Q: What surface does this binder cover? The target is integration host factor subunit beta from Alphaproteobacteria, and the binder is a helical minibinder of 90 residues.

Target sequence: MTKSQLIQRISELNPHLFQRDVERIVSTIFGDISSALANGRRVELRGFGAFSVKKRGARIGRNPRTGKTVHVDKKAVPFFKTGKKLREMLNRP

Starting binder: SPESPEEVVREASAQVDVGRRPGDGAAILRAIAAMLRSMRPDREERRIIDLLAAGRLAEARRLAREHARREPDDEISRQLYGIFFGDDGQ

Backbone model:
């Protein structure tokens, strides 16, 4: 696969790349995640979790600067649910 | 491209080995950070996101918990909390 081959080759070379180059690679992968989320699809990352779109209902909020009540419209937001392996890693002492 | 975006991300994740060194999860943490940055975080939230992306997990975790107490209804605050402590029924 062309995309898979490129990702694999970049991963093999990553030990010596500058951090900004690793971030560019991740941003490319995240761009594919953003496209799938825009189409209402879920992106699962084996062992680490999943990206999805979560719908937040319309609600009454409060402006933290002024304290005024505001109406917050219903919207879809990007969401990441942490998988078991990643959560264990994130919470190690 | 013959593959769907989900297949590309899944295959890339399968090729990423979560090793023993501190940076092995770095790509996933940076992807999470990029998602959170796109949601227009405030200055304190940006600091927490930057710590997460840098792998400074104990600091990010502590600040995420403290920020969630102050801003329990903020979407980014809730997601930062959920990343470390799990979905509390959201």
């Amino acid at each position: 696969m062309t995309k898979s081959q490129l990702i694999q080759r970049i991963s093999e070379l990553n030990p010596h790349l500058f951090q900004r180059d690793v971030e560019r690679i991740v941003s490319t992968i995240f761009g594919d995640i953003s496209s799938a989320l825009a189409n209402g699809r879920r992106v699962e990352l084996r062992g680490f979790g999943a990206f999805s779109v979560k719908k937040r209902g319309a609600r009454i909020g409060r402006n933290p600067r002024t304290g005024k009540t505001v109406h917050v419209d219903k919207k879809a937001v990007p969401f990441f649910k942490t998988g078991k392996k990643l959560r264990e890693m994130l919470n190690r002492p | 491209s013959p593959e769907s975006p989900e297949e590309v991300v899944r295959e890339a994740s399968a090729q990423v080995d979560v090793g023993r060194r501190p940076g092995d999860g770095a790509a996933i943490l940076r992807a999470i950070a990029a998602m959170l940055r796109s949601m227009r975080p405030d200055r304190e939230e940006r600091r927490i996101i930057d710590l997460l992306a840098a792998g400074r997990l104990a600091e990010a975790r502590r600040l995420a918990r403290e920020h969630a107490r102050r801003e329990p209804d903020d979407e980014i605050s809730r997601q930062l909390y959920g990343i470390f402590f799990g979905d509390d029924g959201q």

A: It covers a largely hydrophobic surface, running from target helix residue F30 across strand residues F48, F51 and P78 to F80, and on to L90 in the last helix. The structures and binding outcomes here are all predictions, with no measurements behind them. Each mutant carries substitutions in the binder and is compared with the reference, the best design so far.

Q: Which way does predicted affinity move with M35Y+F84L?

A: Sharply downward. In the reference, binder M35 sits among target F30, F51, P78, F79 and F80, while binder F84 rests against target L90 and makes a backbone hydrogen bond to target N91. The mutant has no reliable modelled placement. A rigid tyrosine may fit poorly where methionine can bend, but either substitution could be responsible.

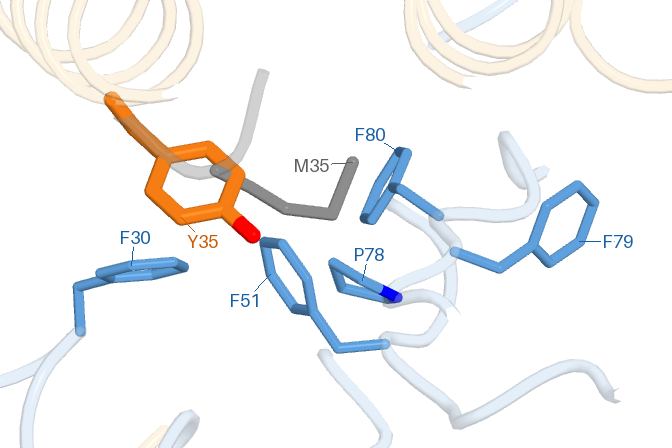
M35Y is overlaid on the reference pose, with the old side chain gray, the new one orange, and target F30, F51 and P78 to F80 blue. Each close-up shows one of several predicted models, with close polar atoms joined by dashes; the text counts only contacts that most of the models share.

Q: Is Q79M+D87Q predicted to make the binder less effective?

A: Yes, much less. Binder Q79 hydrogen-bonds to the backbone of target P78 and lies against target F79; binder D87, in a loop, has no lasting contact. Methionine cannot supply that hydrogen bond, which may be why the mutant finds no convincing pose, though the substitutions are not separated.

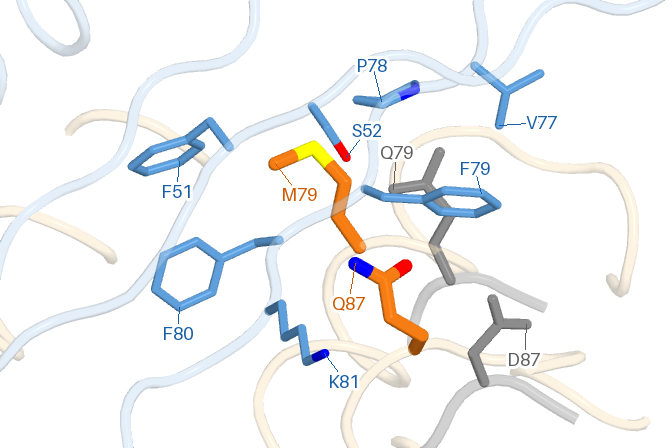
Q79M+D87Q is shown with target F51, S52 and V77 to K81.

Q: After L52D, is the binder expected to attach better?

A: No, far less well. Binder L52, in helix 3, only grazes target L90, so direct contact hardly explains the loss of a dependable pose. A charge in place of leucine may disturb the binder's own packing.

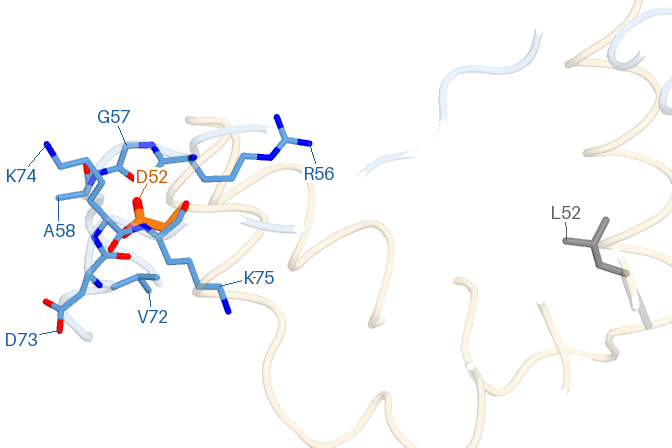
L52D is overlaid on the reference pose, with target R56 to A58 and V72 to K75.

Q: Say A31F goes in. Gain, loss or no real change in predicted binding?

A: Loss. Binder A31, in helix 2, lightly touches target V26, F30 and F51, and the mutant cannot be placed with confidence. Those neighbours are hydrophobic, but there may be too little room for a ring.

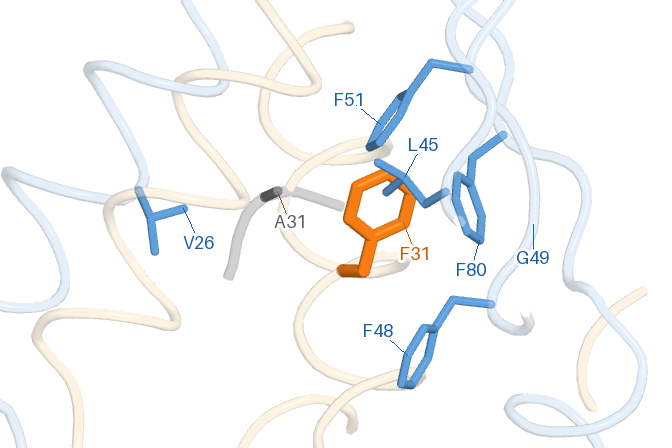
A31F is overlaid on the reference pose, near target V26, F48, F51 and F80.

Q: Does S13A+M35W help or hurt modelled binding?

A: It hurts. Binder S13, in helix 1, lies against target L45, and binder M35 occupies the aromatic patch around target F51 and F80. No clear pose emerges for the mutant. Tryptophan may be too bulky there, although this pair cannot assign the blame.

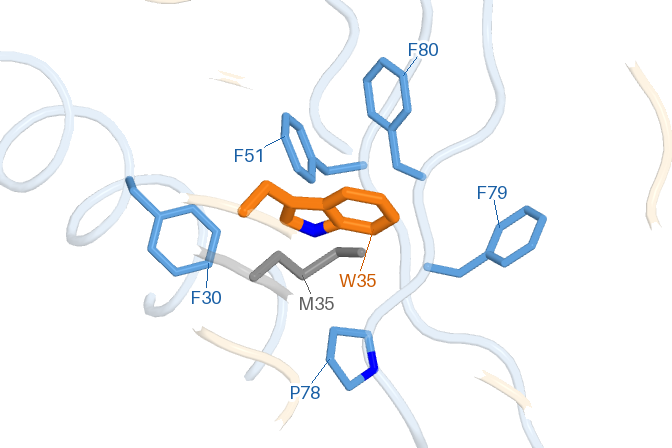
M35W is overlaid on the reference pose, among target F30, F51 and P78 to F80.

Q: Judge S13A+G25P: does predicted binding drop?

A: No, it climbs, and this becomes the reference. Binder A13 meets target V43, where serine met target L45. In helix 2, binder P25 rests on target M89, which glycine only brushed. The pose shifts, bringing binder P5 onto target V53, A76 and V77 and taking binder V9 off target V43. Both new residues are more hydrophobic, which plausibly suits this surface, but neither earns the credit alone.

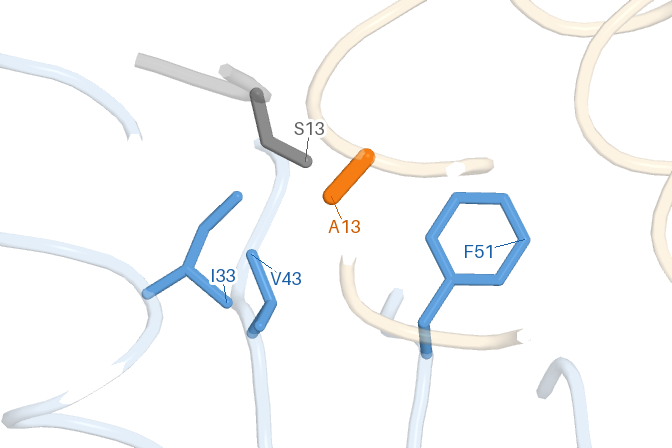
S13A is shown with target I33, V43 and F51, the old binder overlaid on the new pose.

Q: In which direction does F85L move computed affinity?

A: Steeply downward. Binder F85, in helix 5, scarcely reaches target R87, yet the mutant has no trustworthy pose. The contacts do not explain this; perhaps the ring supports the binder's fold.

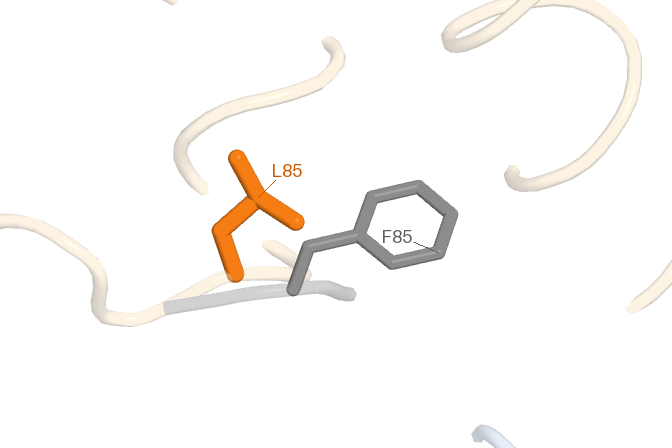
F85L is overlaid on the reference pose, with no target residue close enough to draw.

Q: Does E11L+M35F render the modelled binder less effective?

A: Yes, by a wide margin, and its placement becomes uncertain. Binder E11 has no steady partner in this reference, whereas binder M35 nestles against target F51 and P78 to F80. Every aromatic replacement at position 35 accompanies a loss, suggesting a need for flexibility, though each comes with another substitution.

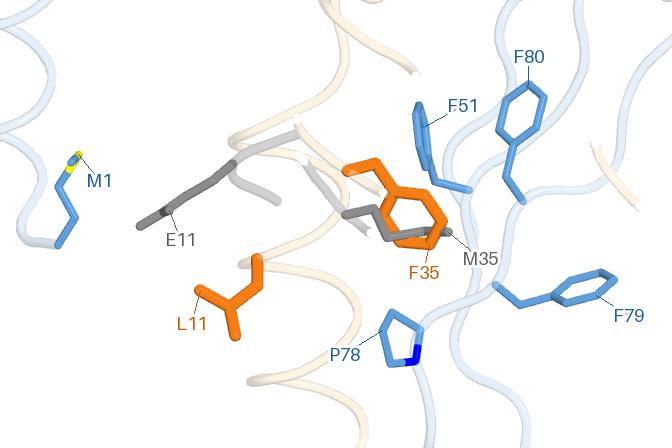
E11L+M35F is overlaid on the reference pose, with target M1, F51 and P78 to F80.

Q: Is attachment predicted to improve after L57V+E75Y?

A: No, it is far poorer, with no reliable pose. Binder L57, in helix 4, contacts target L90, and binder E75 forms a salt bridge with target R56 while touching target V77. Valine shortens the reach and tyrosine removes the charge, so either could matter.

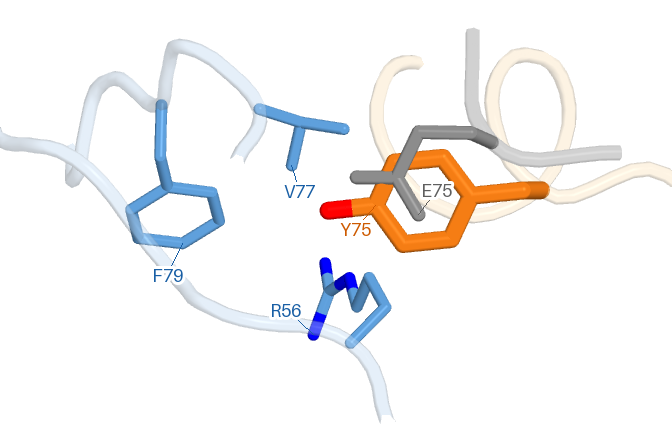
E75Y is overlaid on the reference pose, beside target R56, V77 and F79.

Q: Suppose the binder carries V18L+M39W. Gain, loss or no change?

A: A large predicted loss. Binder V18 has no persistent contact here, while binder M39, in helix 2, leans on target P78. The mutant finds no definite placement, possibly because tryptophan crowds that proline, although V18L may contribute.

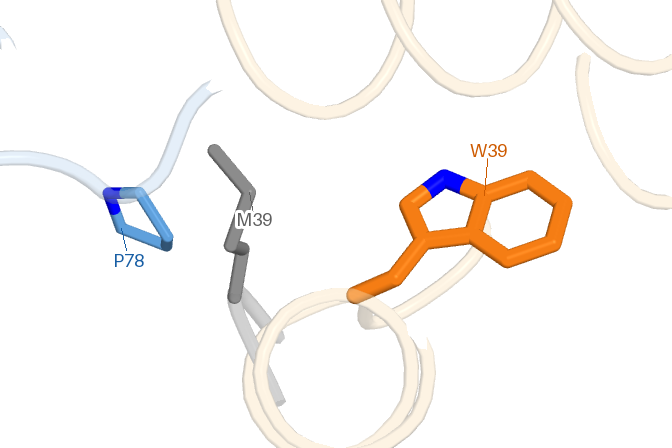
M39W is overlaid on the reference pose, next to target P78.

Q: Does R20I+M39V help or hurt?

A: It hurts predicted binding badly, again leaving no credible pose. Binder R20 has no steady contact, and valine at binder position 39 may fall short of target P78. Losses with both larger and smaller residues suggest that methionine fits well, but neither replacement is seen alone.

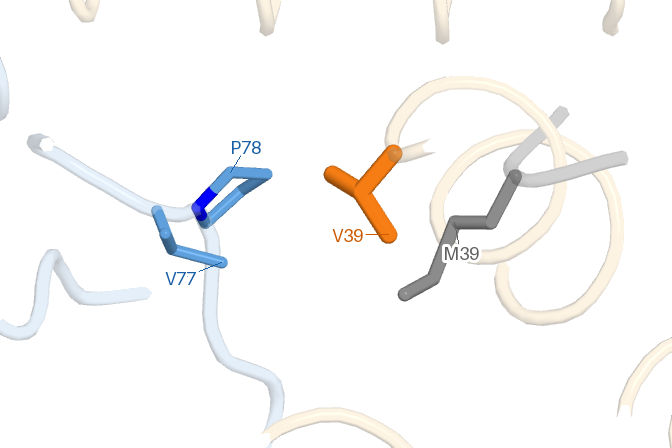
M39V is shown beside target V77 and P78.

Q: Judge L57R+F84Y: does computed binding drop?

A: Yes, it drops greatly, and the pose is unresolved. Binder L57 and F84 both press on target L90. Adding a charge and a hydroxyl around that leucine may spoil a hydrophobic contact, though their separate effects are unknown.

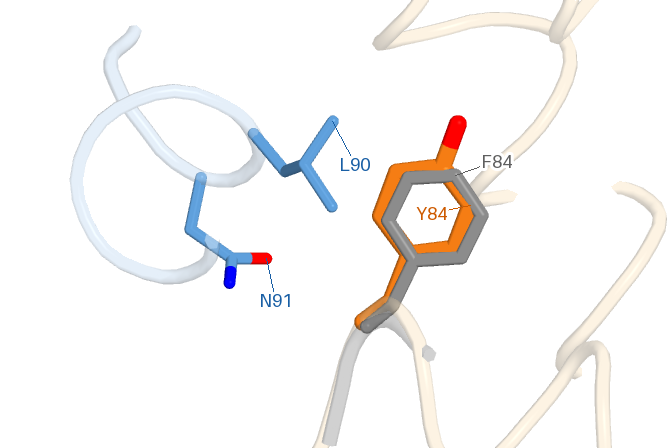
F84Y is overlaid on the reference pose, beside target L90 and N91.

Q: Where does predicted affinity go with V9S+D87M?

A: Downward. Binder V9 sits against target F51, S52 and P78, and binder D87 skims target F79; neither replacement keeps a steady contact. The pose shifts, and binder P5 leaves target V53, A76 and V77. Serine is probably too small and polar to hold helix 1 there, though D87M is not ruled out.

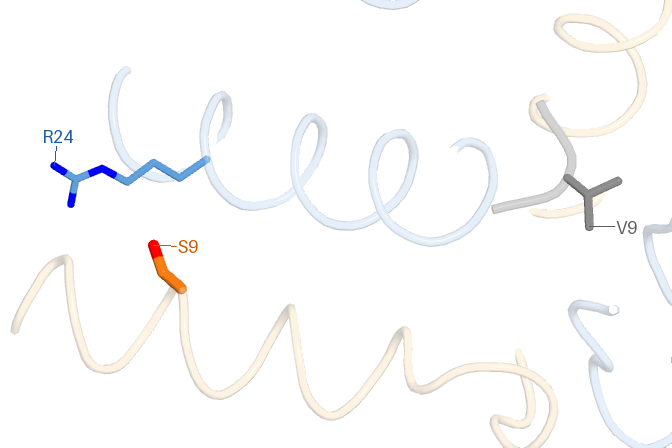
V9S is shown with target R24, the old binder overlaid on the new pose.

Q: Is E7G+P22L expected to make binding less effective?

A: No, far more effective, and this becomes the reference. Binder P22 has no lasting contact, but L22 reaches from helix 1 to target L17, D21 and I25. Binder position 7 has no steady partner either way. Elsewhere, binder E11 gains a salt bridge with target R9 and binder A13 meets target F51, while some contacts go, including binder V9 with target S52. The leucine's added packing is a plausible cause, but both substitutions could also alter the helix.

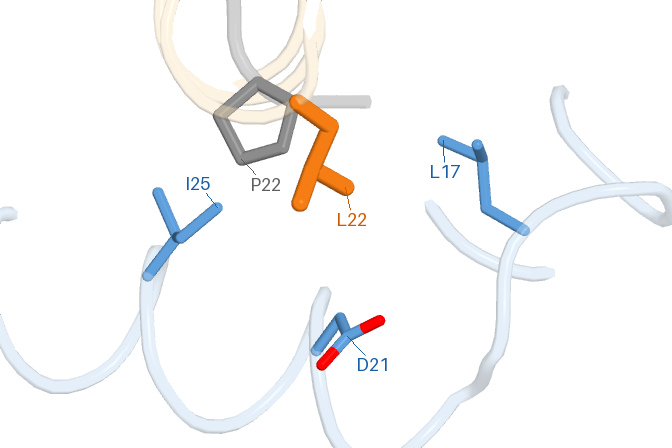
P22L is shown with target L17, D21 and I25, the old binder overlaid on the new pose.

Q: With R30S, does the modelled binder attach better?

A: No, less well. Binder R30, in helix 2, hydrogen-bonds to target N14, and serine seems too short to reach it. Binder E11 also loses its salt bridge with target R9. New contacts, such as binder R10 with target F30, apparently do not compensate.

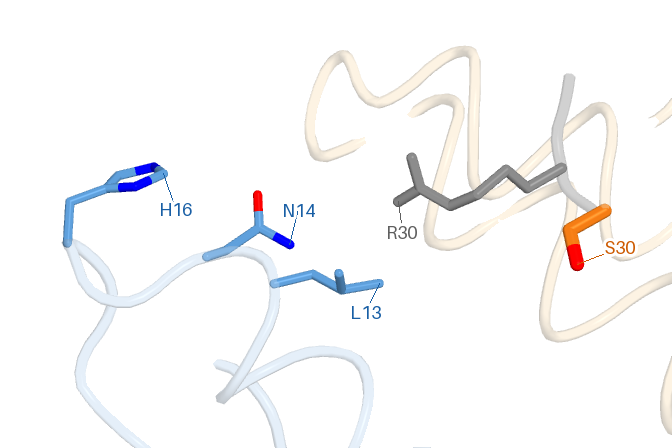
R30S is shown with target L13, N14 and H16.

Q: Say D17E goes in. Gain, loss or no real change?

A: A predicted gain, making this the reference. Binder D17, in helix 1, touches target I29 and L45, whereas E17 keeps only I29. Glutamate offers the same charge on a longer chain, which may sit more comfortably beside hydrophobic residues, but the contacts alone do not explain the gain.

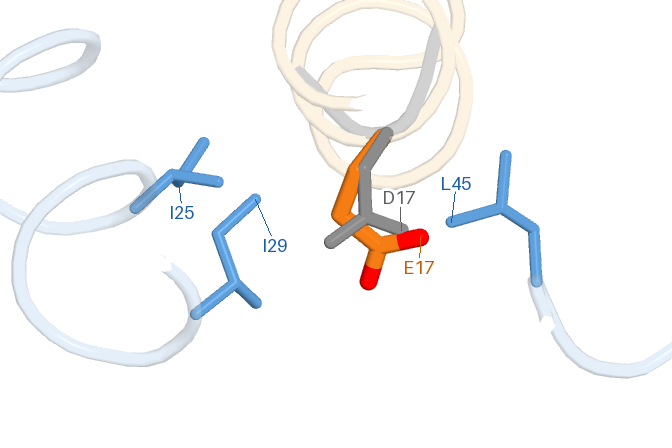
D17E is shown with target I25, I29 and L45.

Q: Does E11S help or hurt predicted binding?

A: It hurts a great deal. Binder E11 lies against target R9 and forms a salt bridge with it, while serine merely brushes target M1. Neighbouring binder R10 and A14 leave target L6, and binder R10 picks up target F30 and S34. The charge pair may help position helix 1.

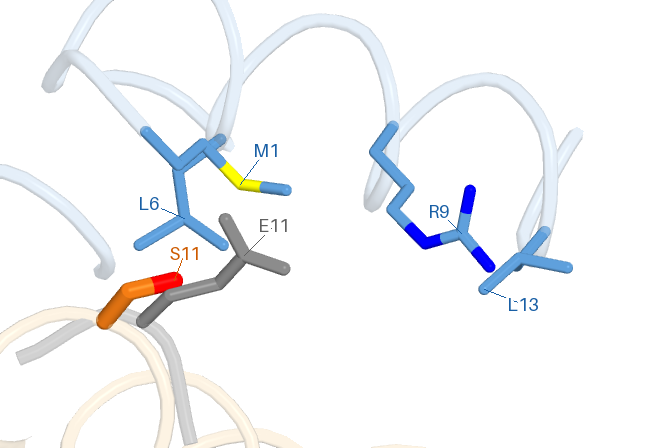
E11S is shown with target M1, L6, R9 and L13.

Q: Judge P5E+G82R: does modelled binding drop?

A: Yes, it drops. Binder E5 keeps proline's contacts with target V53 and A76 but trades target V77 for P78. Binder R82 reaches target F79, where glycine only grazed target T82, and binder I83 stops resting on that threonine. Charged side chains may suit these nonpolar spots poorly, but their effects cannot be separated.

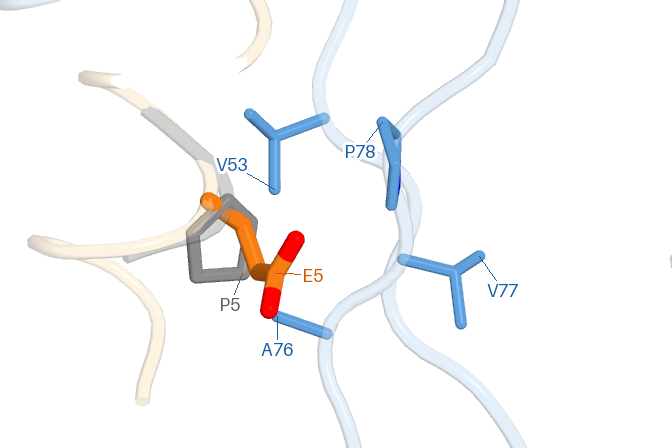
P5E is shown with target V53, A76, V77 and P78.

Q: Which way does computed affinity move with I28F?

A: Far downward. Binder I28, in helix 2, fits against target F48 and L86; phenylalanine keeps both and adds target M89. However, binder L22 loses target D21, and binder D24 loses its hydrogen bond to target H16. The larger ring may gain local contact at the expense of the wider fit.

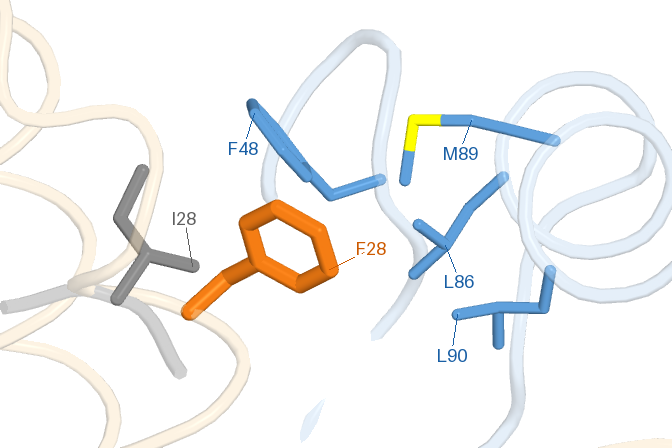
I28F is shown with target F48, L86, M89 and L90.

Q: Which design ranks best overall?

A: The one carrying E7G+S13A+D17E+P22L+G25P. It is predicted to bind far better than the start, with a confidently modelled interface.

Its sequence is: SPESPEGVVREAAAQVEVGRRLGDPAAILRAIAAMLRSMRPDREERRIIDLLAAGRLAEARRLAREHARREPDDEISRQLYGIFFGDDGQ

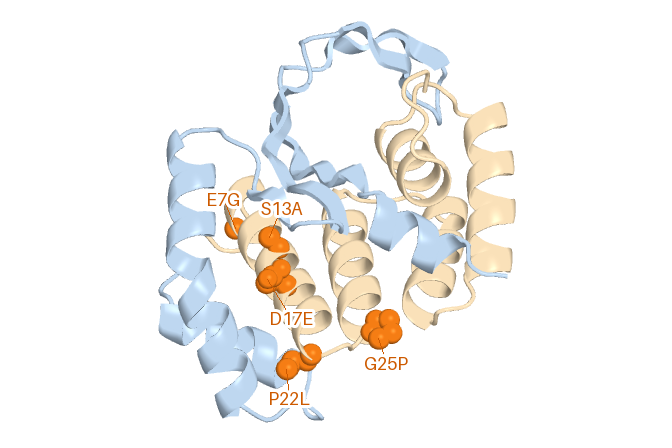
The whole final complex is shown with the target pale blue, the binder pale orange and the side chains that differ from the start as orange spheres.

Q: What does this target want from a binder?

A: The predictions favor closely fitted nonpolar side chains. In helix 1, binder P5, V9 and A13 cover the target's strands, and binder L22 reaches target L17 and I25. In helix 2, binder P25 and I28 meet target M89, F48 and L86, while flexible binder M35 and M39 lie around target P78. Binder L57 and F84 cover target L90.

Around that packing, they favor polar residues with enough reach: binder E11 for target R9, binder R30 for target N14, binder E75 near target R56, binder Q79 for the target backbone, and glutamate over aspartate at binder position 17.

Single substitutions argue against phenylalanine at binder positions 28 and 31, serine at 11 and 30, aspartate at 52 and leucine at 85, even though the last two positions hardly meet the target. Paired substitutions warn, less directly, against rings at binder position 35, resizing 39, and polar or charged residues at 5, 9 and 57.